Side-chain choices in a minibinder against a gene transfer agent family protein

The target is a gene transfer agent family protein from Alphaproteobacteria.

Target sequence: MSGMVIHERGDVLLILGERRVHLRPTFAALAAIEQARAPLMTLVHEASEGRPTLSDMALVFHHCWLLDKGDERPAIEAIGEMIVAAGLMAPLHSYRALLAAILGGHDADKG

Starting binder sequence: SIIVELFRKAFESIRASGSPRKLERAESLLGNLERYLREHGHKLTPEERRQLERIAAGLRRLIRELAQ

Predicted structure:
Amino acid sequence: MSGMVIHERGDVLLILGERRVHLRPTFAALAAIEQARAPLMTLVHEASEGRPTLSDMALVFHHCWLLDKGDERPAIEAIGEMIVAAGLMAPLHSYRALLAAILGGHDADKG
Amino acid sequence: SIIVELFRKAFESIRASGSPRKLERAESLLGNLERYLREHGHKLTPEERRQLERIAAGLRRLIRELAQ
């Protein structure tokens, strides 16, 4: 349950088995999600009804995925497989934390 | 309730923030919450509605305090 911590920059930790991934809801990420799927408030509503789809979680994680230098962004389908392999509970908590961060906004990342 | 948890977590994050954008964030969250109540409020239990309305009241108080 500790996975619902929201960092000041809106970053959310996603744990997929042994992987630790930071998610950041940048404007570019959110715009891409809305272009691909639906307004963000629709995603909030669907999450509140008990079950976002695997596809929605994978899409949102894909666009918010913070990369280490030299790493490639995983494909949406690869993230979906990582979620299936890890089990849904931890990813679901991170997804909800990310939606809360989106609702509340965050400080600009301008160090 | 999931929706109450989402809005409560967002409100707590704003309250805890030392950001110069705290007022702007509070206004945005209140706007999102009011929109949610308009668009989906009919699907809420009475308890969920009461809890969301309490969060909205807390946001309005915070906005007044920050705007002075």

Every structure and outcome described here is computed, and none has been measured.

The first variant carries L29→I in the binder's second helix, where leucine rests against target L103. Engineered into the starting design, our initial incumbent, the mutation is predicted to loosen binding. No reliable bound arrangement emerges, so contacts cannot explain the loss, although isoleucine's branch near the backbone may fit poorly here.

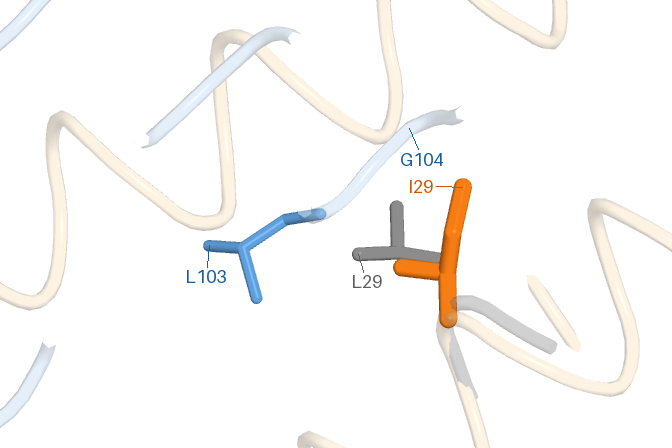
Binder L29→I near target L103 and G104, with the old side chain gray, the new one orange and target residues blue. The close-ups each come from a single predicted structure, whose polar contacts are dashed; the text goes by what most predictions agree on, which may be fewer bonds.

R21, in a binder loop, hydrogen-bonds to the backbone of target H106. In the event of R21→H, affinity is predicted to stay about the same. Histidine finds no lasting partner, which suggests that the original bond contributes little. The incumbent keeps arginine.

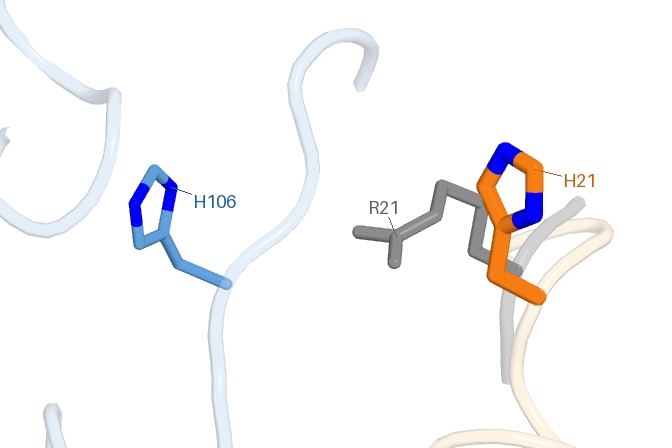
Binder R21→H beside target H106.

L6, in the binder's first helix, lies against target R96. When L6→D is introduced into the incumbent, predicted binding is weakened. The variant has no dependable placement on the target. Aspartate might seem a natural partner for arginine, but nonpolar contact with the arginine's long stem may matter more.

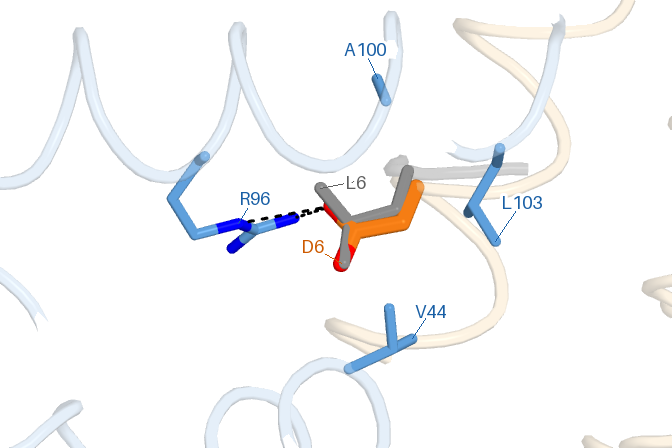
Binder L6→D with target V44, R96, A100 and L103.

S28→T alters a serine in the binder's second helix that has no consistent contact with the target. The bottom line is improved predicted binding, and this variant becomes the incumbent. Threonine grazes target L103, G104 and G105, while binder R21 gains a salt bridge to target D107 and binder L29 reaches target G104. The added methyl group may help seat the helix.

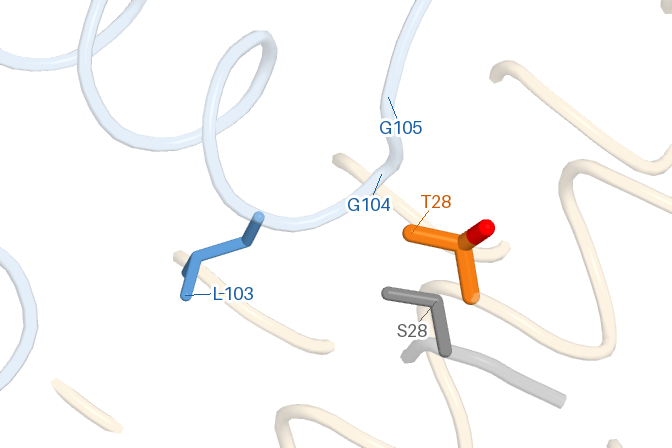
Binder S28→T beside target L103, G104 and G105.

One turn along, binder N32 touches target M41 and hydrogen-bonds to the backbone of target L103. The N32→S variant is predicted to bind less avidly than the incumbent. Serine only brushes M41 and lacks the hydrogen bond, presumably because it is too short to span the gap.

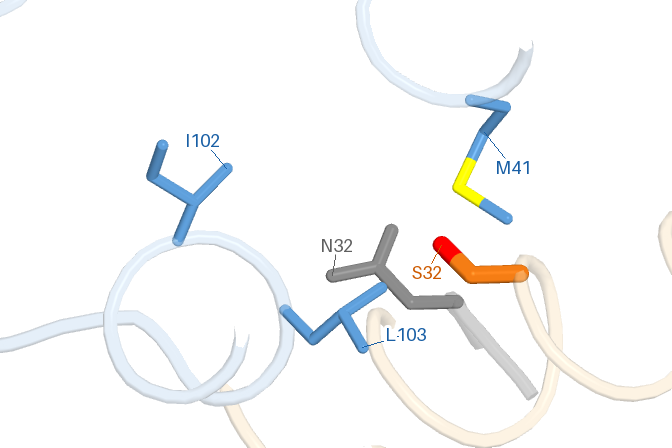
Binder N32→S with target M41, I102 and L103.

L6→A shortens the binder leucine that leans on target R96. In summary, the prediction is a large setback. The complex cannot be modelled with confidence. Since alanine adds no charge, this result and the aspartate result together point to a need for leucine's nonpolar bulk.

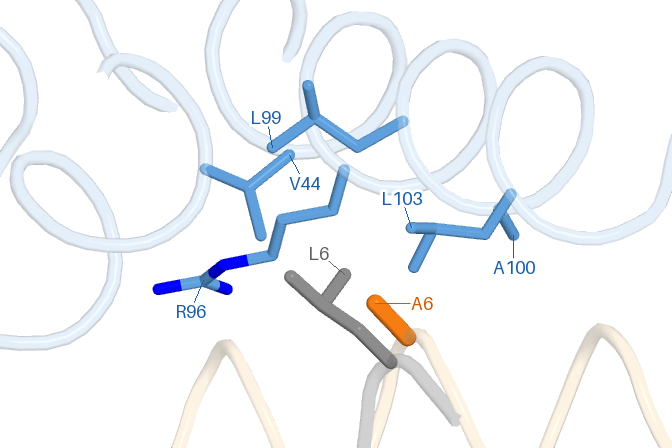
Binder L6→A with target V44, R96, L99, A100 and L103.

H40, in the binder's second helix, sits against target H45. Engineered into the incumbent, H40→T is expected to loosen binding. Threonine still meets H45, but binder N32 loses its contact with target M41. A small branched side chain may be a poor substitute for the broad face of a ring.

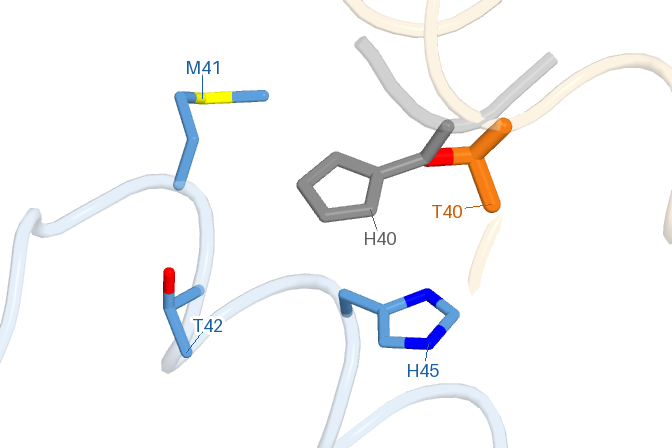
Binder H40→T near target M41, T42 and H45.

Binder L29 now contacts both L103 and G104 of the target. With L29→F, affinity is predicted to decrease. Phenylalanine touches the same residues, while elsewhere binder R25 gains contact with target H106 and binder K9 loses target M4. The ring may be nudging the binder out of position.

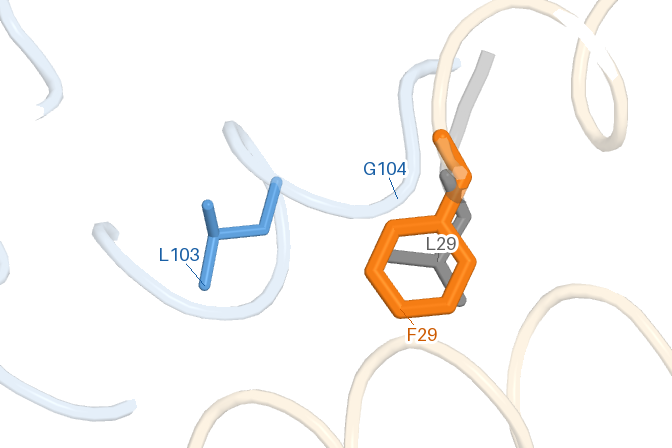
Binder L29→F beside target L103 and G104.

F7, in the binder's first helix, presses against target L103. When F7→N is introduced, modelled binding is greatly weakened. No convincing complex remains to inspect, but a small polar amide is unlikely to cover a leucine as well as an aromatic ring does.

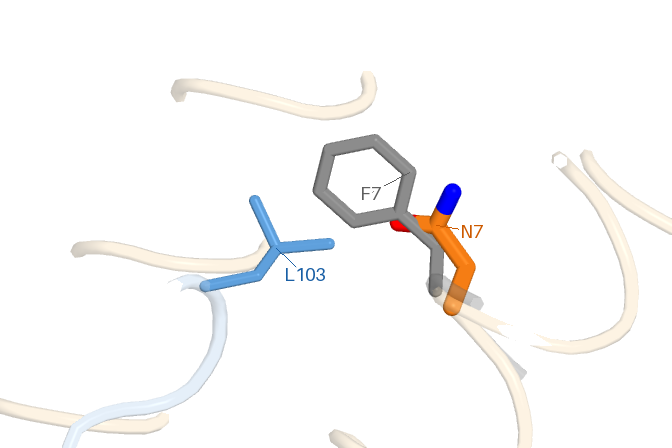
Binder F7→N beside target L103.

N32→W replaces the binder asparagine that touches target M41 and bonds to the backbone of target L103. The bottom line is that predicted binding is essentially unaffected, and the incumbent stands. Tryptophan gives up the hydrogen bond but spreads over target L40, M41 and L103. This wider nonpolar contact plausibly pays for the missing bond.

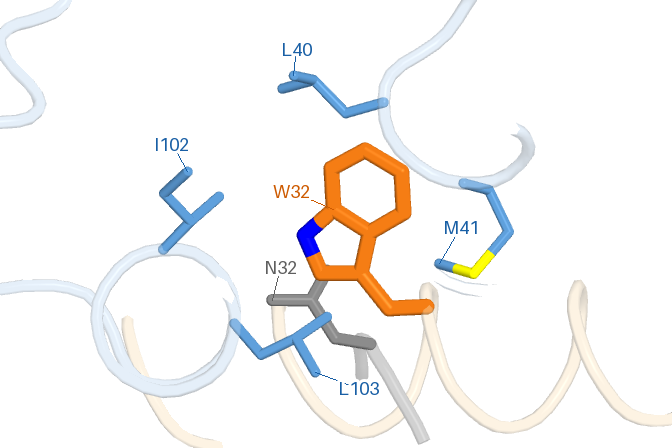
Binder N32→W with target L40, M41, I102 and L103.

N32→V changes the same binder residue, with its contact to target M41 and its bond to target L103. This variant is expected to bind less avidly than the incumbent. Valine retains only M41, and the salt bridge from binder R21 to target D107 disappears. It seems to surrender the hydrogen bond without tryptophan's compensating surface.

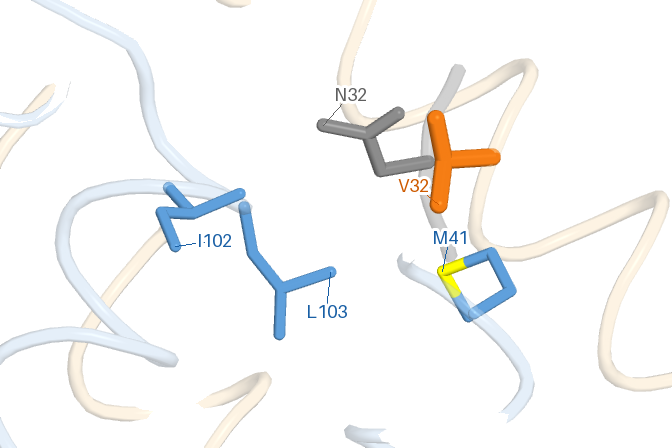
Binder N32→V with target M41, I102 and L103.

K9→R exchanges one positive side chain for another in the binder's first helix, where lysine touches target M4. In summary, the computed change is neutral, so lysine stays. Arginine lies against target A97 and A100 instead, apparently trading one modest contact for others of similar worth.

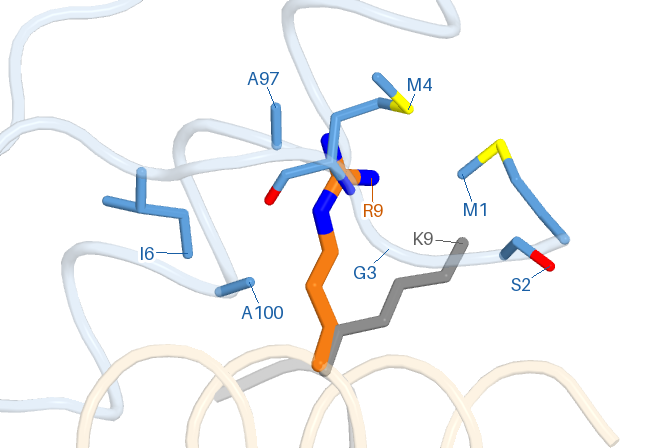
Binder K9→R with nearby target residues, including M4, I6, A97 and A100.

I3, near the start of the binder's first helix, rests on target S48. Engineered into the incumbent, I3→Y is predicted to loosen binding severely. With no trustworthy bound structure, the cause is uncertain, but tyrosine's long ring may not fit the space that isoleucine occupies.

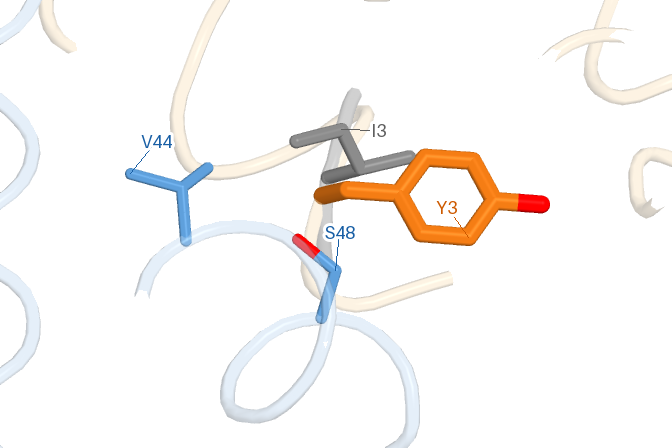
Binder I3→Y near target V44 and S48.

H40→G removes the binder ring that lies against target H45. In that event, affinity is expected to decrease. Glycine hardly reaches H45, and binder K43 leaves that residue for a salt bridge with target E49. As with threonine, losing the ring is a likely cause, and glycine may also make the helix less stable.

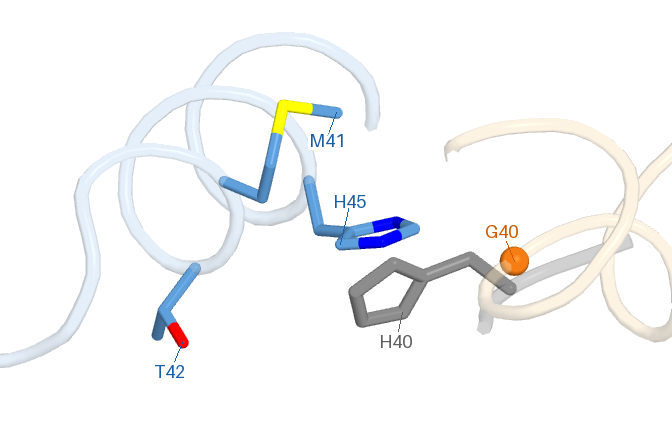
Binder H40→G near target M41, T42 and H45.

L29→A trims the binder leucine that contacts target L103 and G104. When it is introduced, predicted binding is greatly improved, and the new incumbent carries both S28→T and L29→A. Alanine only skims those target residues, but binder A10 now settles against target L103 and binder T28 against target G105. Removing bulk probably lets the surrounding surface close in, which also fits the poorer results with isoleucine and phenylalanine.

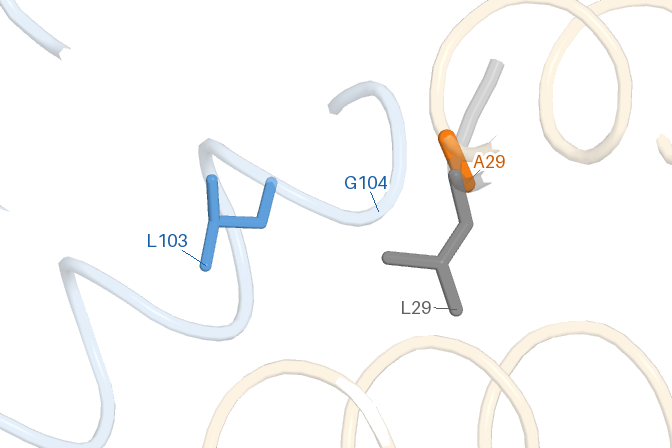
Binder L29→A beside target L103 and G104.

In this incumbent, binder N32 touches target M41 and L103 and still bonds to the latter's backbone. The bottom line on N32→L is poorer predicted binding. Leucine keeps both contacts but cannot form the hydrogen bond, and binder T28 loses target G105. Because leucine and asparagine are similar in shape, the comparison suggests that the amide itself is useful.

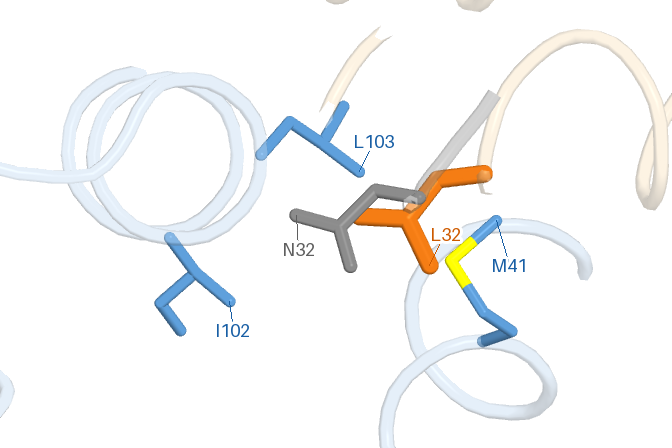
Binder N32→L with target M41, I102 and L103.

N32→M puts a longer, flexible side chain in place of the same binder asparagine, against target M41 and L103. The variant is predicted to bind far less avidly than the incumbent. Methionine reaches both residues without the hydrogen bond, while binder T28 loses target G105 and binder R21 loses its salt bridge to target D107. This wider disturbance may explain the size of the loss.

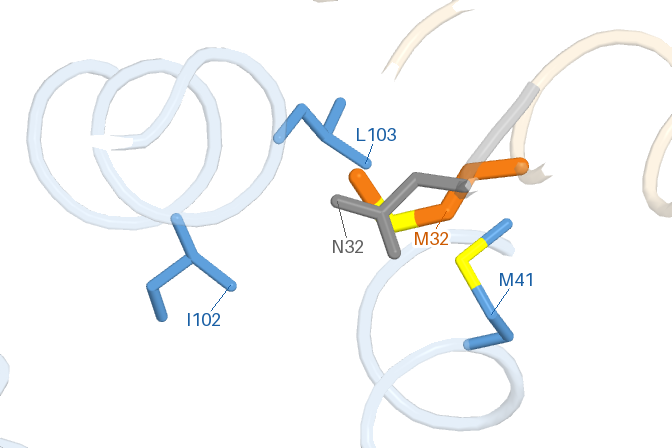
Binder N32→M with target M41, I102 and L103.

I14→V removes one carbon from a side chain in the binder's first helix that meets target G104. In summary, the prediction is an improvement, and the mutation joins the incumbent. Valine still touches G104, binder A29 now sits against it too, and binder S13 gains a hydrogen bond to target H106. Again, a smaller residue appears to allow a closer fit.

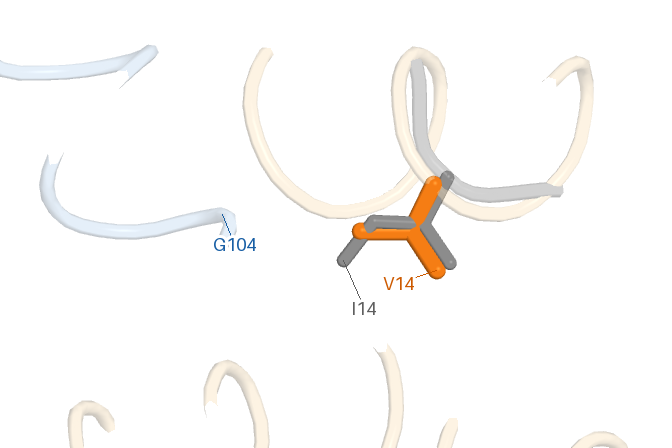
Binder I14→V beside target G104.

A29→L restores the binder's original leucine where alanine now rests on target G104. Engineered into the incumbent, it is predicted to loosen binding sharply, so alanine stays. Leucine contacts target L103 and G104, but binder A10 loses its hold on L103. This mirrors the forward mutation and supports the inference that a large residue here makes its own contacts at its neighbours' expense.

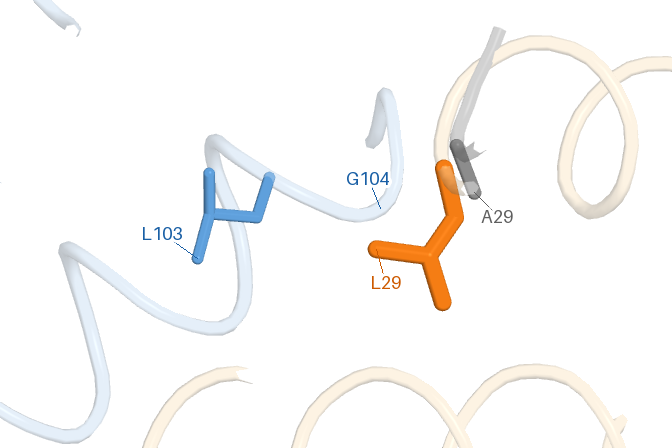
Binder A29→L beside target L103 and G104.

The best design in the series combines I14→V, S28→T and L29→A. It is predicted to bind far better than the start, and its interface is modelled with confidence.

Final binder sequence: SIIVELFRKAFESVRASGSPRKLERAETALGNLERYLREHGHKLTPEERRQLERIAAGLRRLIRELAQ

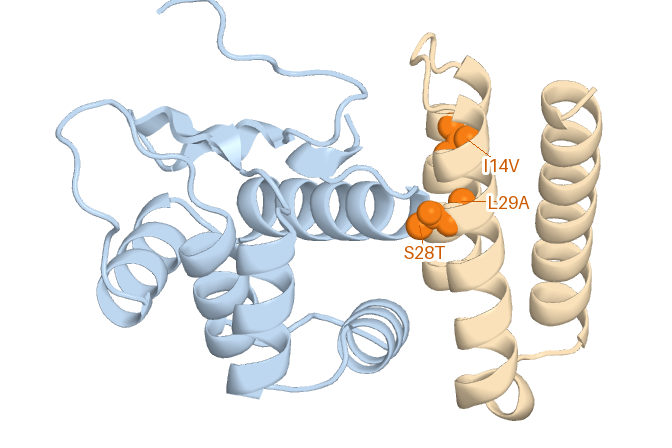
The whole final complex, with the target pale blue, the binder pale orange and the side chains from I14→V, S28→T and L29→A as orange spheres.

The predictions favor a binder whose first helix offers well-fitted nonpolar side chains: I3 against target S48, L6 against target R96 and F7 against target L103. Tyrosine at binder position 3, alanine or aspartate at 6 and asparagine at 7 are best avoided. Around target L103, G104 and G105, the preference is for compact residues, with valine at binder position 14, threonine at 28 and above all alanine at 29. Glycines leave the target's backbone exposed, and bulk opposite them seems to hold the proteins apart, although threonine's advantage over serine shows that smallest is not always best.

Farther along the binder's second helix, the predictions favor asparagine at 32, bonded to the backbone of target L103. Of the replacements tried, only tryptophan matches it, while serine, valine, leucine and especially methionine fall short. Histidine is preferred to threonine or glycine at binder position 40, where it joins the untested Y36 and K43 around target H45. Binder positions 9 and 21 each tolerate the one substitution tried. Overall, the modelled target favors a binder that keeps its nonpolar anchors, supplies a backbone hydrogen bond and leaves room for the glycines to approach.